# Reshaping a nanobody against a bacterial DUF3224 protein

The starting design was a nanobody aimed at a bacterial DUF3224 domain-containing protein. All structures and binding outcomes here were predicted from models of the complex, not measured. Numbering runs sequentially along each chain rather than following an antibody scheme.

Target: MTQHAKGSFEVKIIPQSPTTDSTLGRMDIDKTYHGDLEAHATGTMLTAMGSGQGNGVYVAVERVTGALAGKSGSFALAHKGVMDNGAQSLVITIVPESGTGALAGITGSLNIIIKDGGHFYTLDYTLPQ

Starting nanobody: QVQLQESGGGLVQAGGSLRLSCAASGTLSSNNTMGWYRQAPGKEREFVATIDSGGSTTYADSVKGRFTISRDNAKNTVYLQMNSLKPEDTAVYYCAVADDPDGYLVNIRVYWGQGTQVTVSS

Structure prediction before any mutation:
């Protein structure tokens, strides 16, 4: 049975040394999740820019450690965000078999919502019984 | 187009202080993070400190308690107050800004300054 979590987060993006190709980027990610997910995450983001404004891709992985609806453990997320002539798509999924502790066996997906300058998430997930 | 200009570097004795400034010209969104990085000769550029538009800060362990990052949002300027300087702090210090106008990271832009030299003599 799919369960639903929601809340807010803060994210810090820490650029790494520039590359010789100015269309490619690498950053560290540091996040704090609040709400149904009470956790801290670290990860890495890679970017590639296309020609003209509104074209590019990012990919990222992060490990989230804390509590989800009171269950302690960790899991990893994988991100792919695409901007194609201003049209945005974003897919964030739980990495298979990345769950630990009470979160072992977790599967699901996460959505990001930007509202009134704030960062919010929804997480649709399933745990083994 | 955003351009960054660092200032405030120089030669200082160990135990001394310096204050770096970095002014951003051009248009930044309200969702940006400013930071300082440094590169010693023969080493990779390393993170020193960041401050987001809401004032939340992060520091490298090697500088905690000695360095303070701050910003003036009206002037799009970031500062680094460096106290209790050590010879190990000798490096070129770079300003960086990560601007994320959409908040989803897909359209993030990162700008770098040209750097300012800090030399700490023993």

The nanobody laid its CDR3 across the target's β-strands. Its Tyr104 rested on target Gln88, Ile112 and Ile114, its Leu105 on Ile13, Met45 and Tyr58, and its Val106 on a patch including Val82 and Met83. Framework residues Tyr37, Arg45, Phe47 and Trp112 lined the target's Ile14–Pro18 stretch, while Ser56 and Thr58 in CDR2 hydrogen-bonded to target Lys12.

Each round tested substitutions on the best design so far, the baseline, initially this nanobody.

## Round 1: T58S + D102S

T58S + D102S was predicted to be neutral, leaving the baseline unchanged. In CDR2, Ser58 only grazed target Lys12, where threonine had made a hydrogen bond. In CDR3, Ser102 sat loosely beside target Met83, much as aspartate had. Packing added elsewhere may have offset the lost bond.

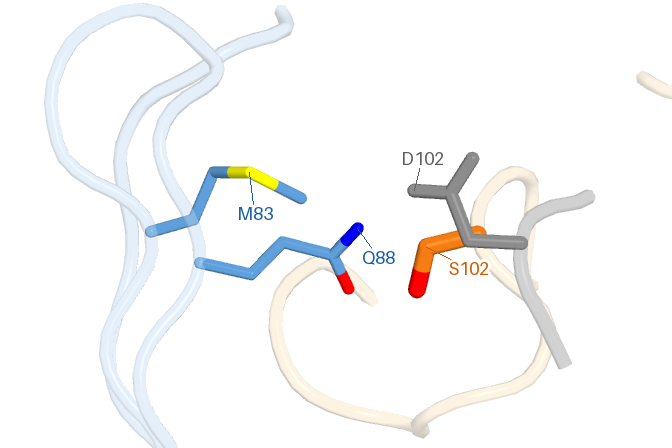
D102S near target Met83 and Gln88, with the old side chain in gray, the new one in orange and target residues in blue. The close-ups each come from a single predicted structure, whose polar contacts are dashed; the text goes by what most predictions agree on, which may be fewer bonds.

## Round 2: Y104F + L105T

With Y104F + L105T, predicted affinity hardly moved, and neither was kept. Lacking a hydroxyl, binder Phe104 lost the hydrogen bond to the backbone of target Ile114, along with the Ile112 contact. The smaller Thr105 held target Ile13 and Met45 but missed Tyr58. The contacts do not readily explain why this was tolerated.

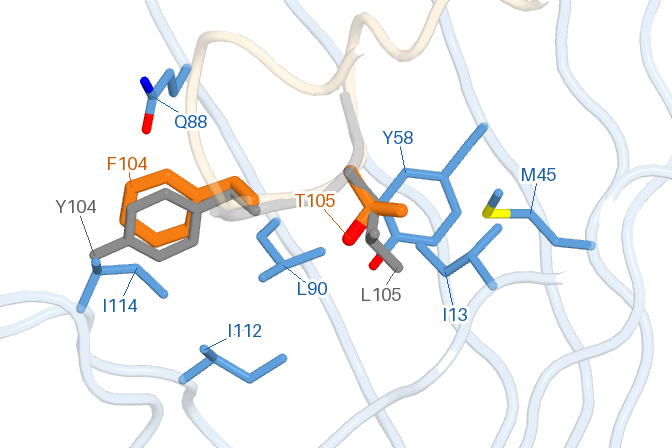
Y104F + L105T among target Ile13, Met45, Tyr58, Gln88, Ile112 and Ile114.

## Round 3: L105F

L105F was predicted to bind more tightly and became the baseline. The phenylalanine kept leucine's contacts with target Ile13, Met45 and Tyr58 and also reached Val11. A broad aromatic ring probably filled this hydrophobic site more fully, outweighing the loss of binder Ser56's hydrogen bond to target Lys12.

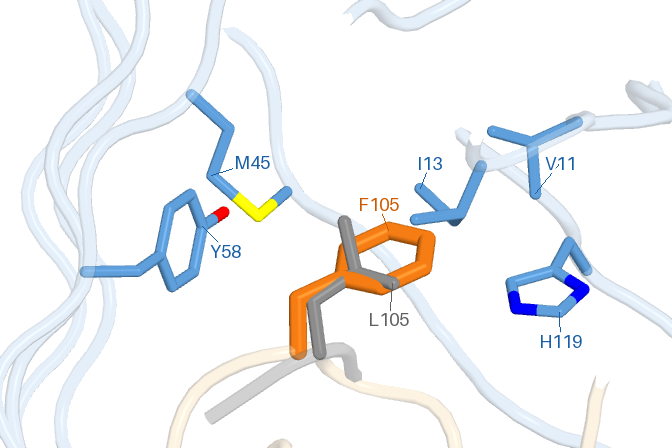
L105F with target Val11, Ile13, Met45, Tyr58 and His119.

## Round 4: Y104F + F105L

Y104F + F105L ranked lower and was dropped. Back at binder position 105, leucine fell short of target Val11. Phe104 preserved tyrosine's packing but could not hydrogen-bond to target Ile114. Undoing the previous substitution plausibly explains the predicted loss, though the missing hydroxyl may have contributed.

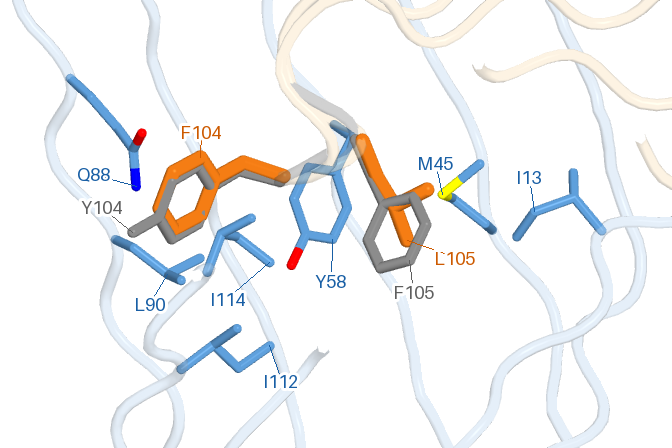
Y104F + F105L beside target Ile13, Met45, Tyr58, Gln88, Ile112 and Ile114.

## Round 5: D102I + F105V

D102I + F105V was predicted to be deleterious, so the baseline stood. Binder Ile102 lay against target Met83 just as aspartate did, while the short Val105 gave up target Val11. Hydrogen bonds from binder Gly103 to target His119 and from binder Tyr104 to target Ile114 also vanished, suggesting a less well seated loop.

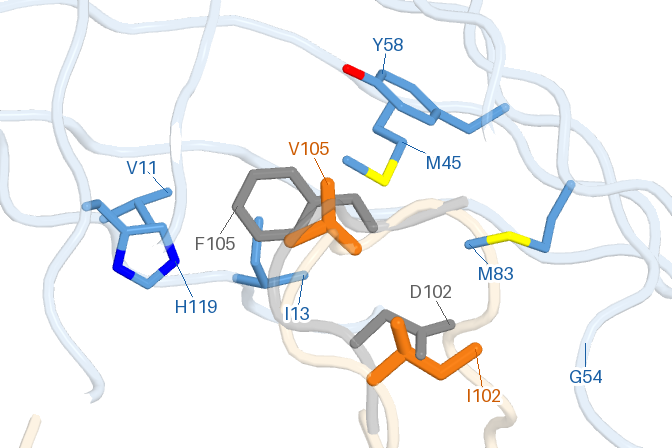
D102I + F105V with target residues including Val11, Ile13, Met45, Tyr58 and Met83.

## Round 6: D102G

D102G brought a predicted gain and was carried forward. Removing the side chain ended its packing on target Met83, and binder Tyr104 lost its hydrogen bond to target Ile114. However, binder Phe105 now reached target His119. Glycine permits backbone angles that other residues disfavor, which may have let the ring settle better.

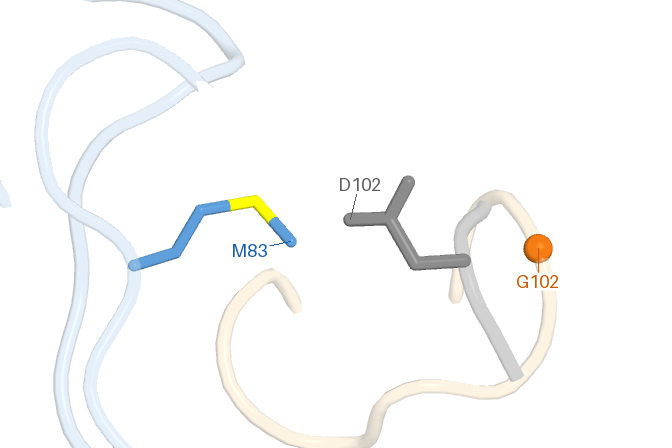
D102G next to target Met83.

## Round 7: D100I + V106A

Predicted affinity increased with D100I + V106A, and both joined the baseline. Binder Ile100 merely brushed target Ile13, as aspartate had. Ala106 retained target Val82 and Met83 but released Tyr58 and Gly81. Alongside it, binder Asn107 gained packing on Met83 and a hydrogen bond to target Gly54's backbone, and binder Ile108 met target Thr47. The smaller residue may have let its neighbors approach, though removing a charge at 100 could also have helped.

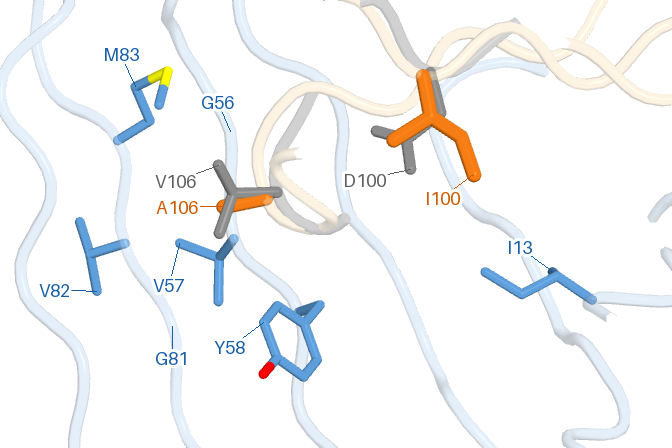
D100I + V106A with target residues including Ile13, Tyr58, Gly81, Val82 and Met83.

## Round 8: T58D + N107R

T58D + N107R ranked higher and became the new baseline. Where threonine had by now only skimmed target Lys12, binder Asp58 packed against it and formed a salt bridge. Arg107 traded asparagine's hydrogen bond for packing on target Gly54, keeping Met83, as suits a long side chain. Binder Phe105 also reached target Phe9. Either substitution could have driven the predicted gain.

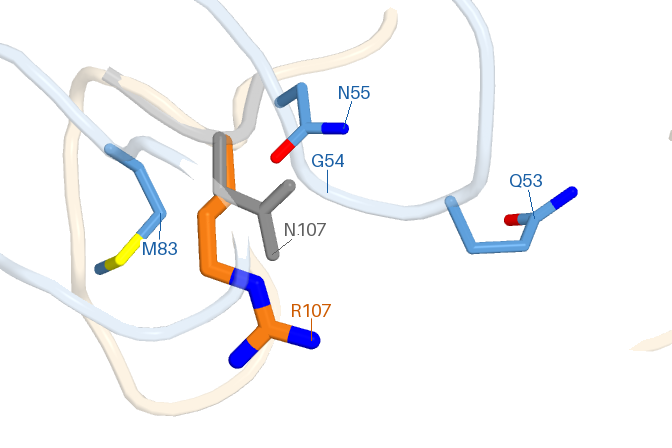
N107R beside target Gln53, Gly54, Asn55 and Met83.

## Round 9: D58Y

D58Y was predicted to be neutral, and aspartate stayed. Tyrosine at this binder position gave up the salt bridge but packed on target Lys12 and Ile14. The charge pair therefore seemed replaceable, perhaps because a ring lying along nonpolar carbons served equally well.

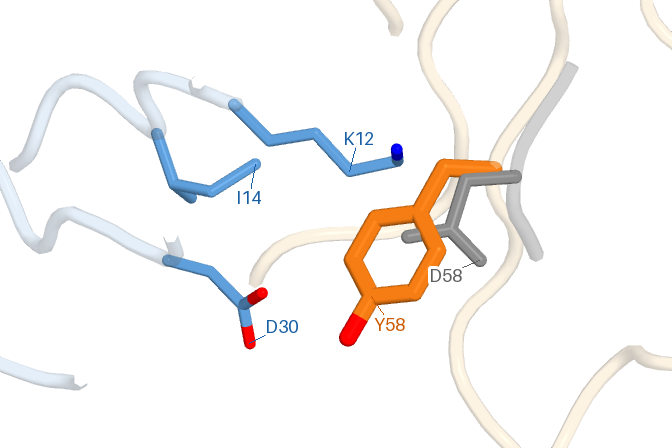
D58Y with target Lys12, Ile14 and Asp30.

## Round 10: T33S + A98V

T33S + A98V was predicted to be beneficial, and both were adopted. In CDR1, neither threonine nor serine at 33 made steady contact with the target. At the base of CDR3, alanine had scarcely reached target Pro15, whereas Val98 packed on both Pro15 and Ile13. Filling that nonpolar gap is the likelier explanation, although valine was not tested alone.

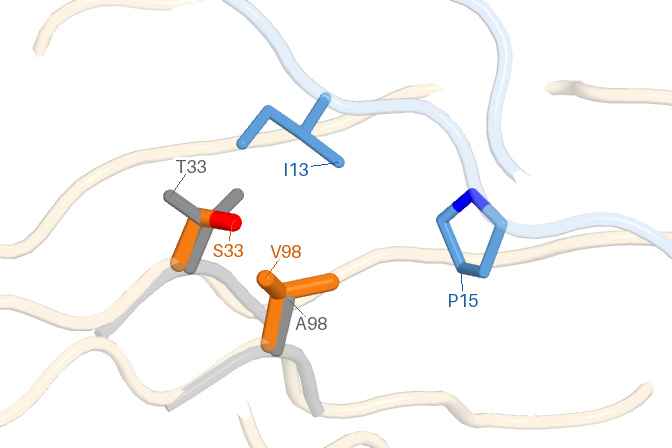
T33S + A98V with target Ile13 and Pro15.

## Round 11: R107K

R107K ranked level with the baseline, which kept its arginine. The binder's lysine packed on the same target residues, Gly54 and Met83. Both side chains are long and positively charged, so arginine's particular head group was apparently unnecessary.

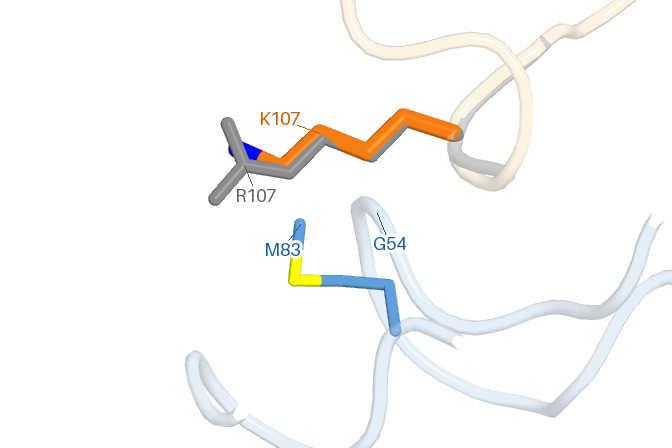
R107K against target Gly54 and Met83.

## Round 12: N31I + T50P

Predicted affinity decreased with N31I + T50P, and the pair was discarded. In CDR1, Ile31 turned a glancing contact with target Gly117 into packing. In CDR2, Pro50 lost threonine's faint contact with target Ile14, and binder Asp58 stopped packing on target Lys12. Proline lacks a backbone NH and may have distorted the strand leading into CDR2.

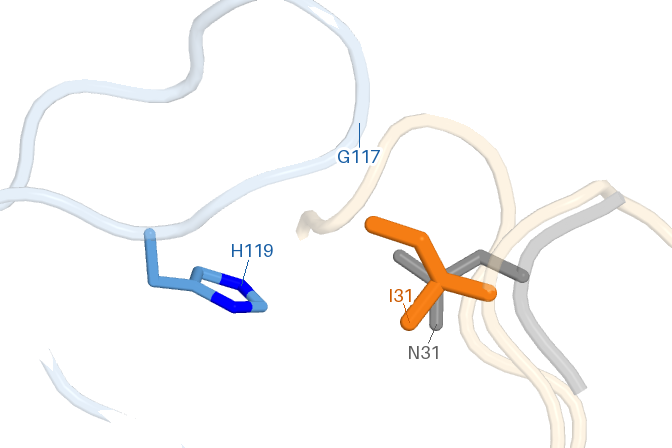
N31I near target Gly117 and His119.

## Round 13: F105L + R109M

F105L + R109M was predicted to bind more weakly and was not retained. Binder Phe105 had by now spanned target Phe9, Val11, Ile13, Met45, Tyr58, Ile112 and His119, while leucine held only Met45 and Tyr58. Met109 lost arginine's hydrogen bond to target Asn55's backbone and most of its contact with target Met49. Both substitutions thinned the interface, so either or both could be responsible.

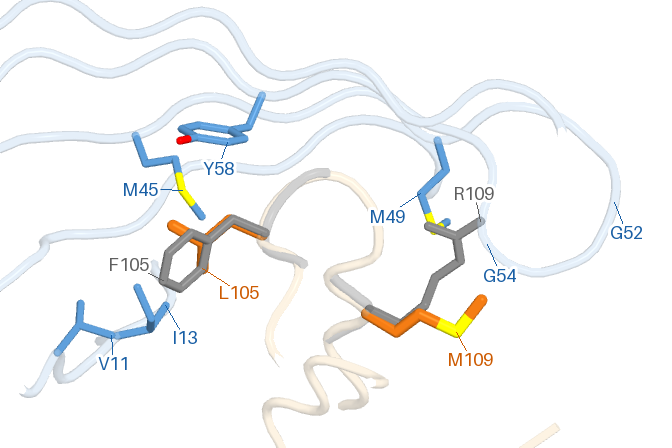
F105L + R109M with target residues including Val11, Ile13, Met45, Met49 and Tyr58.

## Round 14: G102M + R109V

G102M + R109V gave a predicted loss, leaving the baseline in place. Binder Met102 restored packing on target Met83, but binder Ala106 lost its own contact there and Phe105 slipped off target Ile112. Val109, short and nonpolar, replaced neither arginine's packing on target Met49 nor its hydrogen bond. Crowding at 102 and lost reach at 109 are both plausible causes.

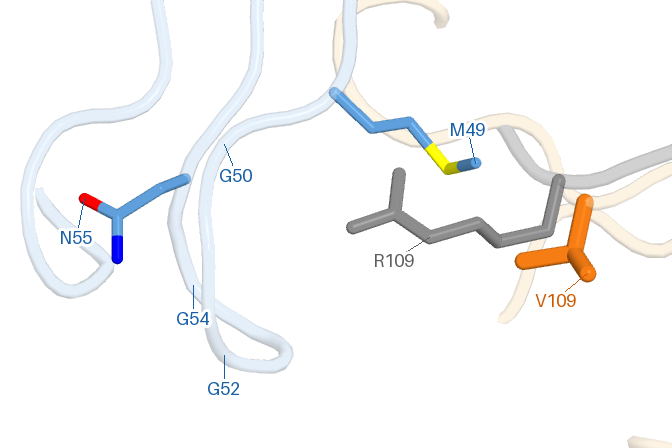
R109V near target Met49, Gly50, Gly52, Gly54 and Asn55.

## Round 15: V98F + Y104W

V98F + Y104W ranked far lower and was set aside. Binder Phe98 kept target Pro15 but lost Ile13, while Trp104 touched the same target residues as tyrosine: Met83, Gln88 and Ile114. Binder Phe105 pulled away from target Phe9 and Ile112. The added bulk, at one or both positions, probably displaced CDR3.

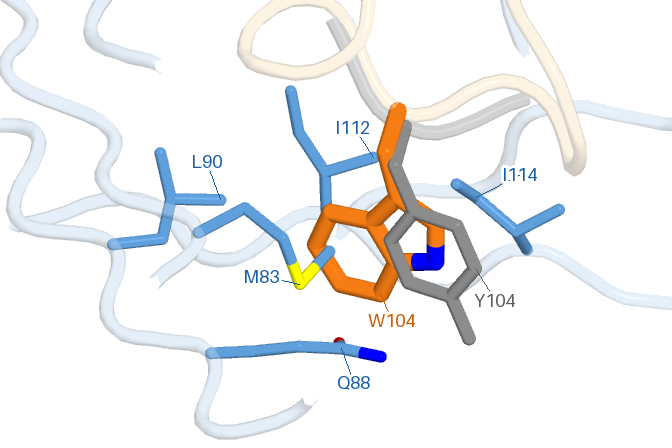
Y104W among target Met83, Gln88, Leu90, Ile112 and Ile114.

## The resulting design

The best design came from round 10 and carried T33S + T58D + A98V + D100I + D102G + L105F + V106A + N107R. It ranked far above the start, with a confidently predicted interface.

Final nanobody: QVQLQESGGGLVQAGGSLRLSCAASGTLSSNNSMGWYRQAPGKEREFVATIDSGGSTDYADSVKGRFTISRDNAKNTVYLQMNSLKPEDTAVYYCAVVDIPGGYFARIRVYWGQGTQVTVSS

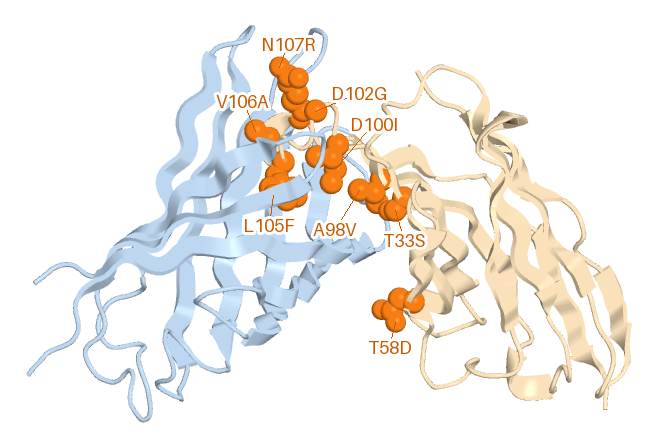
The final complex, with the target in pale blue, the binder in pale orange and side chains that differ from the start as orange spheres.

## What this target wants

The predictions favor a CDR3 anchored by phenylalanine at binder position 105, in the largely hydrophobic site around target Phe9, Val11, Ile13, Met45 and Tyr58. Around that anchor, they favor glycine at 102, tyrosine at 104 against target Ile114, and a backbone hydrogen bond from Gly103 to target His119. With less certainty, since these changes came in pairs, they favor valine at 98 against target Ile13 and Pro15, and alanine at 106.

Toward the edges, the preferred designs had arginine or lysine at 107 over target Gly54 and Met83, arginine at 109 on target Met49, and aspartate or tyrosine at 58 beside target Lys12. Binder Tyr37, Phe47, Val110 and Trp112 supplied nonpolar cover for target Ile14, Pro15 and Pro18.

The predictions argue against shrinking binder Phe105. Bulky residues at 102, nonpolar replacements for Arg109, proline at 50, and larger rings at 98 and 104 also warrant caution, though each was tested only alongside another substitution.